Reshaping a nanobody against a DUF2622 protein from Erwiniaceae

The surface in question was a mostly helical patch on a DUF2622 domain-containing protein from Erwiniaceae, where greasy side chains sat among small polar ones and a few charges. The binder was a nanobody of 112 residues.

The target sequence: MADFTVRVELHDATSQDYENLHQVMTSSGFQRSIISTEGIRYNLPEAEYDFSSESLGLESVLDKAIALVNSITNNRSIFITQSKGRMWVGLKKSA

The starting nanobody: EVQLVESGGGLVQAGGSLRLSCVASGIIISSNGWAWYRQPPGNERDWVATILPKKTSYADSVKGRFTVSRDNAKNTLYLQMNSLEPEDTATYYCWDIDDAIWGQGTLVTVSS

One helical stretch of the target patch ran from Asn20 to Ser28 and another from Asp63 to Ile72, with Leu56 and Asn74 in loops. Residues are numbered sequentially along each chain, without an antibody numbering scheme. Nothing was measured in a lab: both the structures and the effects of substitutions were computed. Each mutant was built on, and compared with, the best design so far, called the baseline. The first baseline was the starting nanobody, which could not be placed on the target with confidence.

Lys55Arg, in the binder's CDR2, was predicted to boost binding. The nanobody now had a credible position, with Arg55 lying against target Ser71 and Ile72 and hydrogen bonding to the Ser71 backbone. Arginine keeps lysine's charge but ends in a broad, flat group with more hydrogen bond donors, which may have suited this spot. The mutant became the baseline.

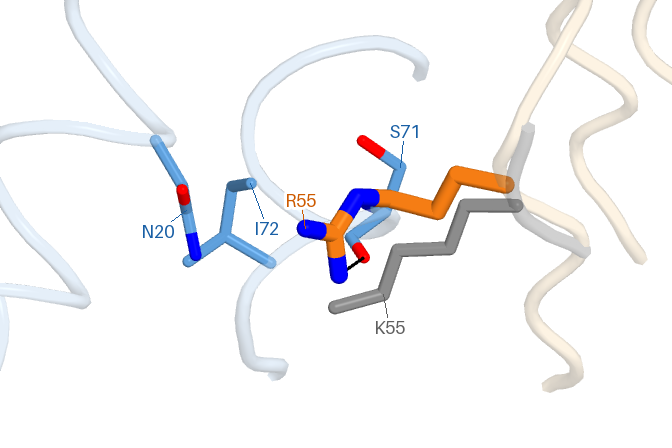
Lys55Arg near target Asn20, Ser71 and Ile72, with the old side chain in gray, the new one in orange and target residues in blue. The close-ups each come from a single predicted structure, whose polar contacts are dashed; the text follows the consensus of the predictions, so the two can differ.

Ile29Val, in CDR1, was predicted to be neutral. Neither side chain kept up any contact with the target, so removing a methylene group probably had little to disturb. Ile29 stayed.

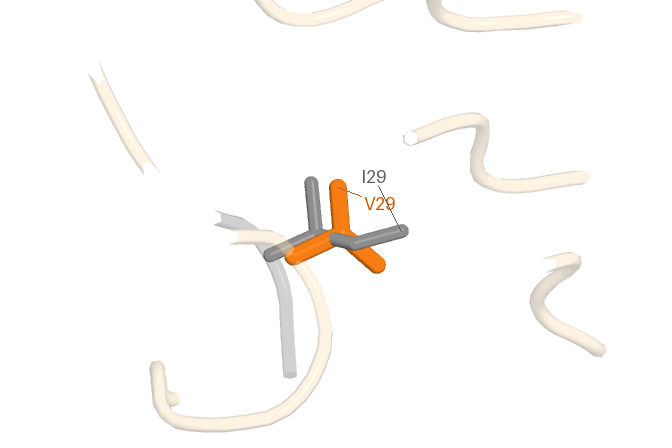
Ile29Val, with no target residue close enough to be drawn.

With Leu52Gly in CDR2 and Ile97Glu and Asp98Gln in CDR3, the modelled interface deteriorated sharply. In the baseline, Leu52 rested on target Val24, Ile97 covered Ala67 and Leu68, and Asp98 hydrogen bonded to Ser28; the backbones of both CDR3 residues also bonded to target Lys64. The mutant had no reliable placement and was dropped. Removing one hydrophobic side chain and putting a charge on another plausibly spoiled the fit, though the three effects could not be separated.

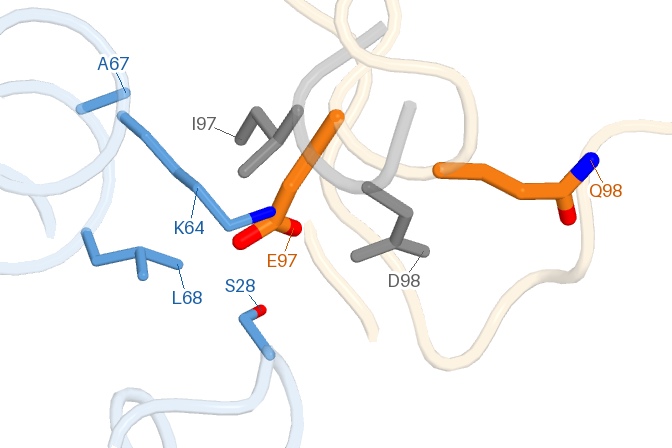
Ile97Glu and Asp98Gln laid onto the earlier design's pose, beside target Ser28, Lys64, Ala67 and Leu68.

Asp98Leu made no appreciable difference to the prediction. Leucine gave up the hydrogen bond to target Ser28 but kept the one to Lys64, which used the binder's main chain. The Ser28 bond therefore looked dispensable in this design. The baseline kept Asp98.

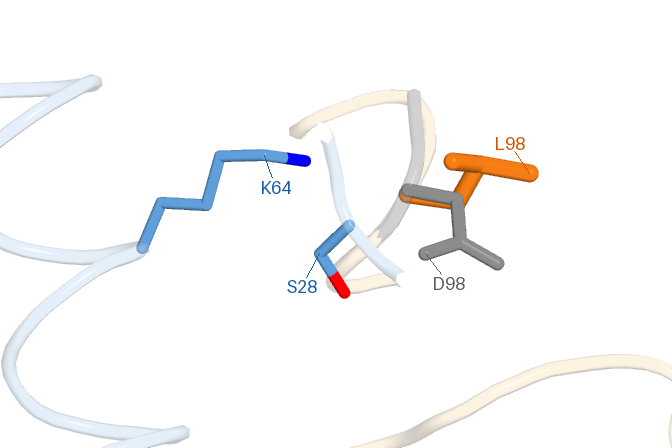
Asp98Leu beside target Ser28 and Lys64.

Next door, Asp99Ile was also predicted to be neutral and was not kept. Both side chains only grazed target Leu56, so the greasier one found little to hold. The binder's Asp98 lost its hydrogen bonds to target Ser28 and Lys64 without evident cost.

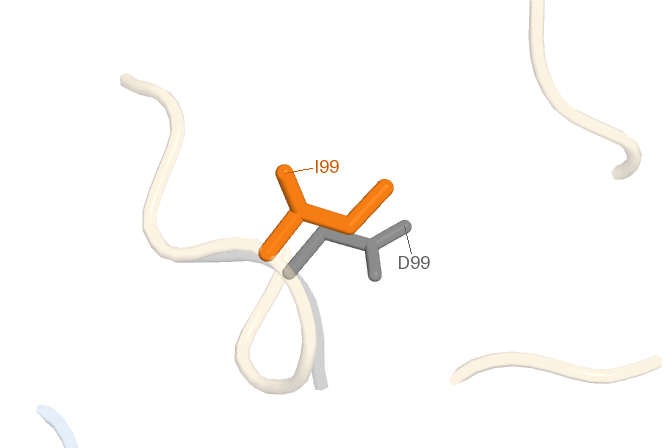
Ser-free view aside, Asp99Ile is shown with no target residue close enough to be drawn.

The modelled interface improved with Ser57Gly in CDR2. Serine had leaned on target Ser71 and hydrogen bonded to its backbone, whereas glycine hardly reached it, and the binder's Arg55 lost its own bond to that backbone too. The contacts did not explain the gain, although glycine's flexibility may have let the loop settle more comfortably. Gly57 entered the baseline.

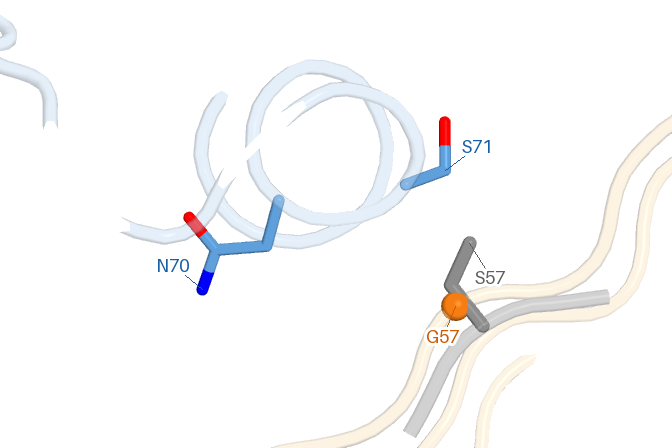
Ser57Gly beside target Asn70 and Ser71.

Combining Thr50Asn, Arg55Asp and Asp98Glu had a strongly negative predicted effect. Thr50, in CDR2, had fitted against target Ala67 and Ser71 and hydrogen bonded to the Ala67 backbone. Arg55 had spanned target Asn20, Ser71 and Ile72, and Asp98 had bonded to Ser28. No convincing complex remained, and the set was discarded. A short, charged aspartate seemed a poor cover for Ile72, but the other substitutions could equally have contributed.

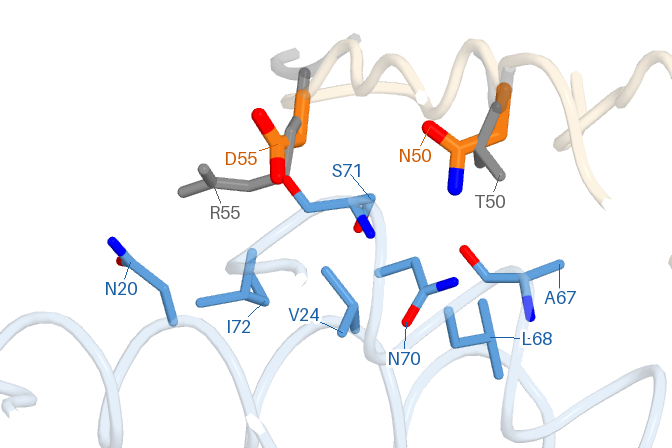
Arg55Asp and Thr50Asn laid onto the earlier design's pose, among target Asn20, Val24, Ala67, Leu68, Asn70, Ser71 and Ile72.

Arg55Phe was predicted to diminish binding. The ring kept arginine's contacts with target Asn20 and Ile72 and exchanged Ser71 for Val24. Elsewhere, the binder's Trp47, Tyr58 and Asp60 all picked up contacts with target Asn74. An aromatic ring beside valine and isoleucine is reasonable chemistry, so the contacts offered no clear cause for the decline. Arg55 was retained.

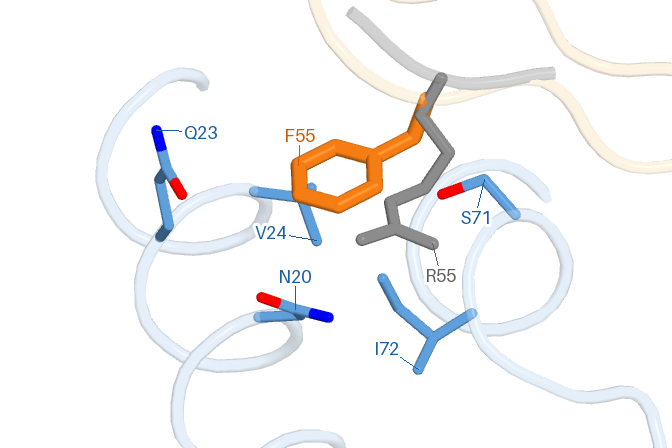
Arg55Phe among target Asn20, Gln23, Val24, Ser71 and Ile72.

For Leu52Val, the predicted effect was negative. Leucine had pressed against target Val24 and Leu68, while valine only brushed those residues and Ser71. Valine is a carbon shorter and, in this version of the binder, apparently left the hydrophobic patch loosely covered. The baseline was unchanged.

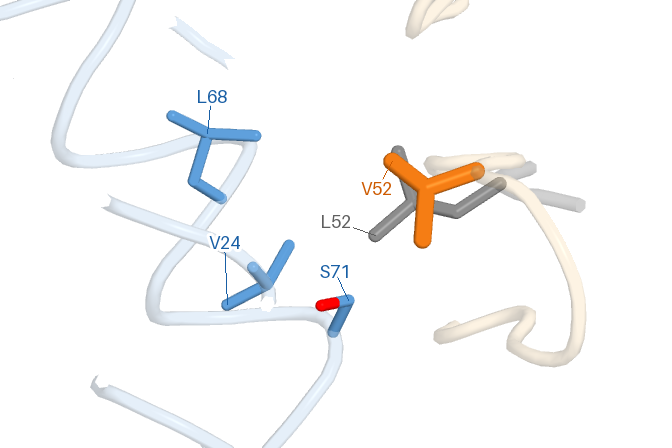
Leu52Val facing target Val24, Leu68 and Ser71.

Pairing Leu52Val with Gly33Ala, in CDR1, was predicted to be beneficial. Gly33 had made no lasting contact, but alanine's methyl group lightly touched target Ser28 and Leu68. Val52 now sat firmly against target Val24, though without leucine's hold on Leu68, and the binder's Tyr37 lost a hydrogen bond to the backbone of target Asp63. Since valine alone had fared worse on the same baseline, Ala33 made the difference, perhaps by filling space that the shorter side chain left open. Both substitutions were carried forward.

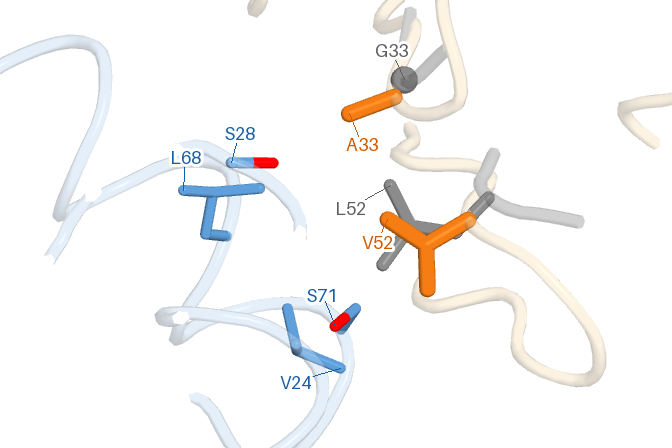
Leu52Val and Gly33Ala near target Val24, Ser28, Leu68 and Ser71.

Asp98Asn was predicted to be deleterious and was set aside. Like aspartate, asparagine nestled against target Ser28, hydrogen bonded to it and kept the main-chain bond to Lys64. The contacts thus left the result unexplained. Losing a negative charge near Lys64 was at best a partial answer, because uncharged leucine had been tolerated here in an earlier baseline.

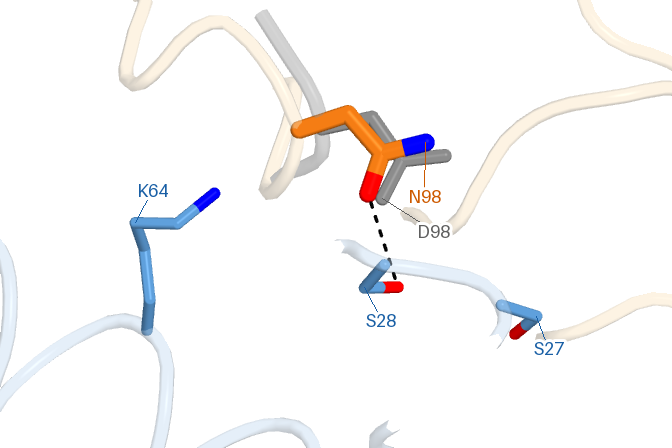
Asp98Asn beside target Ser27, Ser28 and Lys64.

Three CDR3 substitutions, Trp95Val, Ile97Asp and Asp98Leu, together were predicted to diminish binding severely. Trp95 had stretched across target Asp63, Lys64 and Ala67, Ile97 had covered Lys64, Ala67 and Leu68, and Asp98 had engaged Ser28 and Lys64. The mutant could not be positioned reliably and was rejected. Asp98Leu had earlier been harmless alone, so suspicion fell on losing the large ring, placing a charge against hydrophobic residues, or both.

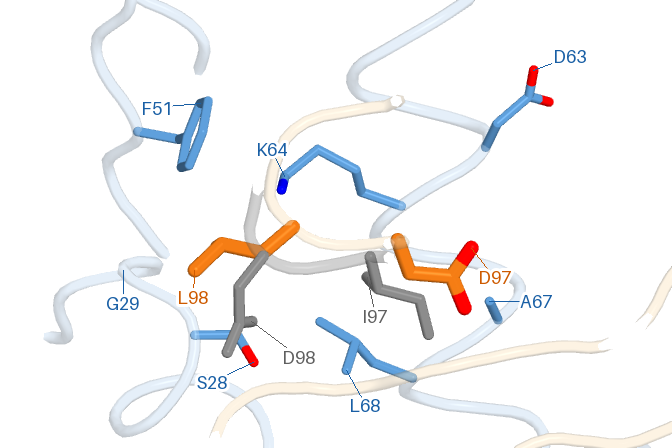
Ile97Asp and Asp98Leu laid onto the earlier design's pose, with target Ser28, Gly29, Phe51, Asp63, Lys64, Ala67 and Leu68.

Arg55Pro, Tyr58Arg and Asp98His caused a large deterioration in the modelled interface. The nanobody shifted, and Pro55 made no lasting contact where arginine had lain against target Ile72 and bonded to the Ser71 backbone. His98 kept the main-chain bond to target Lys64 but lost Ser28. Whereas Tyr58 had only skimmed target Asn74, Arg58 formed a salt bridge with Asp17 and a hydrogen bond to the Ile72 backbone. The binder's Tyr37 and Thr56 also gained contacts, with target Asp63 and Asn20 respectively. These additions evidently did not make up for the disruption, and none of the substitutions was kept.

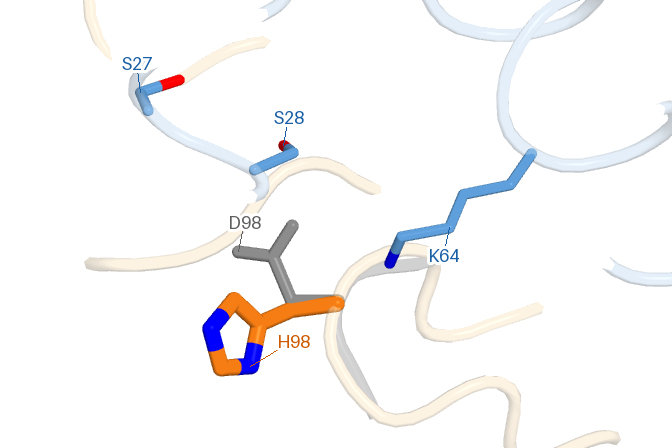
Asp98His beside target Ser27, Ser28 and Lys64.

The predicted effect of Thr50Pro with Ile97Val was strongly negative. No trustworthy placement survived, and the pair was dropped. Proline lacks the hydroxyl that could supply Thr50's bond to the backbone of target Ala67, and it also constrains the main chain. Valine offers less bulk than Ile97 had laid over target Lys64, Ala67 and Leu68. Either change, or both, could have been responsible.

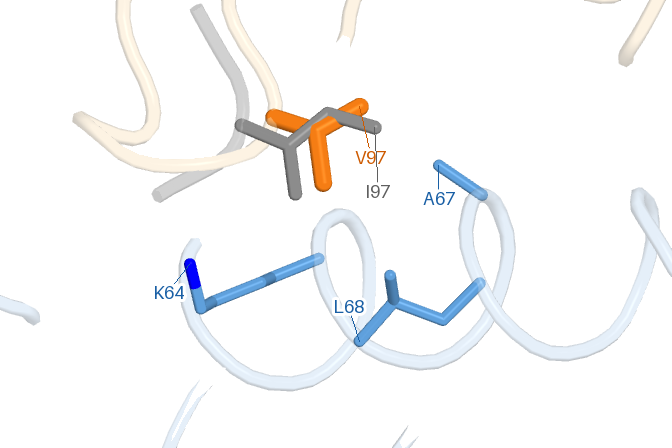
Ile97Val facing target Lys64, Ala67 and Leu68.

Thr50Ser was predicted to be deleterious. Serine preserved the hydrogen bond to the backbone of target Ala67 but lost the snug fit against Ala67 and Ser71. New contacts from the binder's Tyr37, Val52 and Asp60, to target Asp63, Ser71 and Asn74 respectively, did not compensate. Threonine differs only by a methyl group, so that small piece of packing probably mattered. Thr50 stayed.

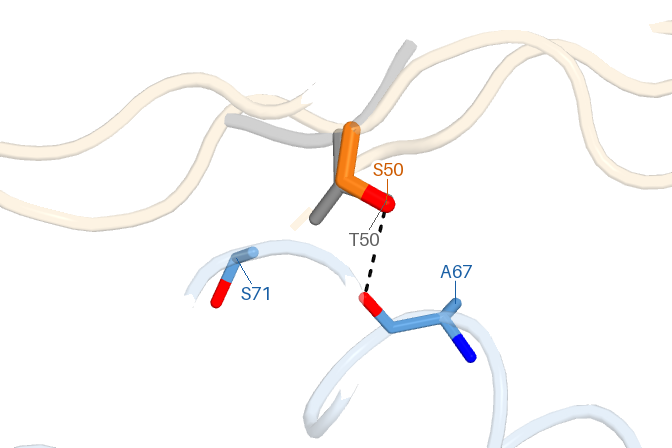
Thr50Ser beside target Ala67 and Ser71.

Ala100Asp, in CDR3, improved the modelled interface and joined the baseline. Both alanine and aspartate rested against target Leu56, so the contacts did not reveal why. Attraction to the target's nearby Lys64 was conceivable, but no salt bridge appeared.

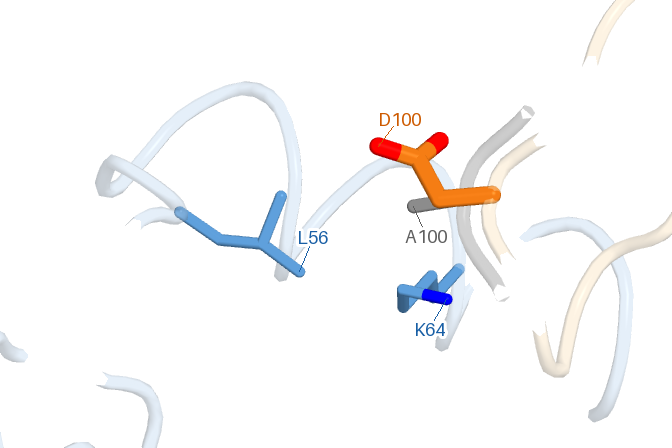
Ala100Asp near target Leu56 and Lys64.

Asn32Asp in CDR1, with Pro53Gly and Arg55Phe in CDR2, was predicted to boost binding. Asp32 just reached target Ser27, where asparagine had made no consistent contact, and position 53 had no steady partner before or after. Phe55 gave up arginine's bond to the backbone of target Ser71, kept Asn20 and Ile72, and added Val24. The ring had met those same residues when it fared worse alone, so its value seemed to depend on its surroundings, perhaps a more flexible loop or the smaller Val52. No single substitution could be credited, and all three were carried forward.

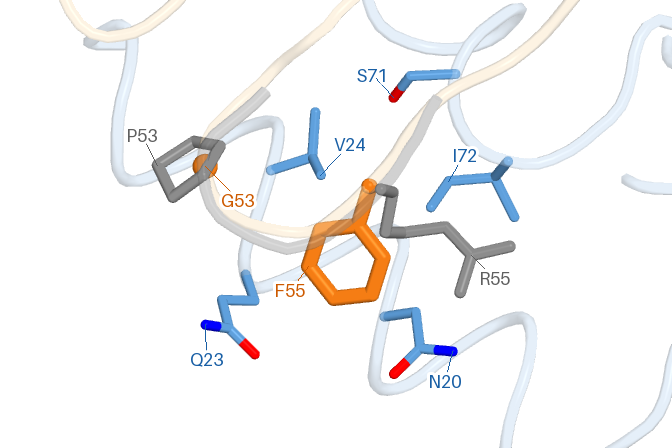
Arg55Phe and Pro53Gly with target Asn20, Gln23, Val24, Ser71 and Ile72.

Thr56Ser, in the binder's CDR2, left the modelled interface essentially unchanged. Both residues made only glancing contact with target Ser71, so this methyl group, unlike that of Thr50, seemed to have little to do. Thr56 was retained.

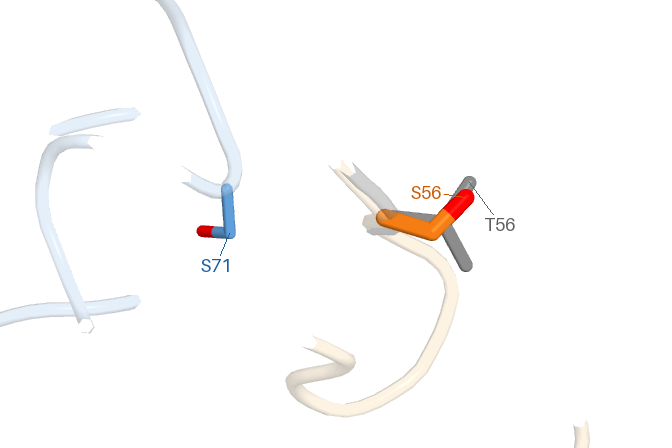
Thr56Ser beside target Ser71.

The best design overall carried Asn32Asp, Gly33Ala, Leu52Val, Pro53Gly, Lys55Phe (by way of arginine), Ser57Gly and Ala100Asp. Its predicted interface was confident and far better than that of the start.

Its sequence: EVQLVESGGGLVQAGGSLRLSCVASGIIISSDAWAWYRQPPGNERDWVATIVGKFTGYADSVKGRFTVSRDNAKNTLYLQMNSLEPEDTATYYCWDIDDDIWGQGTLVTVSS

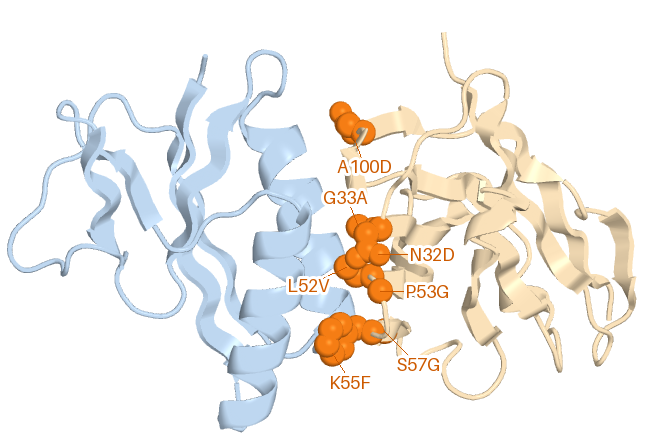
The final complex, with the target in pale blue, the binder in pale orange and the side chains that differ from the start as orange spheres.

What the predictions favored against this target was close, largely hydrophobic coverage of its helices. In CDR3, that meant a broad ring at Trp95 over target Asp63, Lys64 and Ala67, and a branched hydrophobic side chain at Ile97 over Lys64 and Leu68, although neither was changed alone. Asp98 bonded to target Ser28 and Asp100 rested on Leu56, while Trp47 in the framework met target Asn70. Position 98 had tolerated leucine in one design but not asparagine in another.

In CDR2, the predictions favored threonine at 50, for both its hydrogen bond and its fit against target Ala67 and Ser71, and glycine at 57. Position 52 did best with a hydrophobic side chain against target Val24, with valine succeeding only alongside Ala33. Position 55 favored a large side chain across target Asn20 and Ile72: arginine, or phenylalanine in the design that also carried Asp32 and Gly53.

The predictions argued against trimming Thr50, or shortening Leu52 on its own. Charges at 97, prolines at 50 or 55, aspartate at 55 and glycine at 52 appeared only in combinations that fared very badly, making them suspects to avoid. Extra hydrogen bonds were no guarantee of a better modelled interface, and a substitution that disappointed alone could still belong in the best design once its neighbors had changed.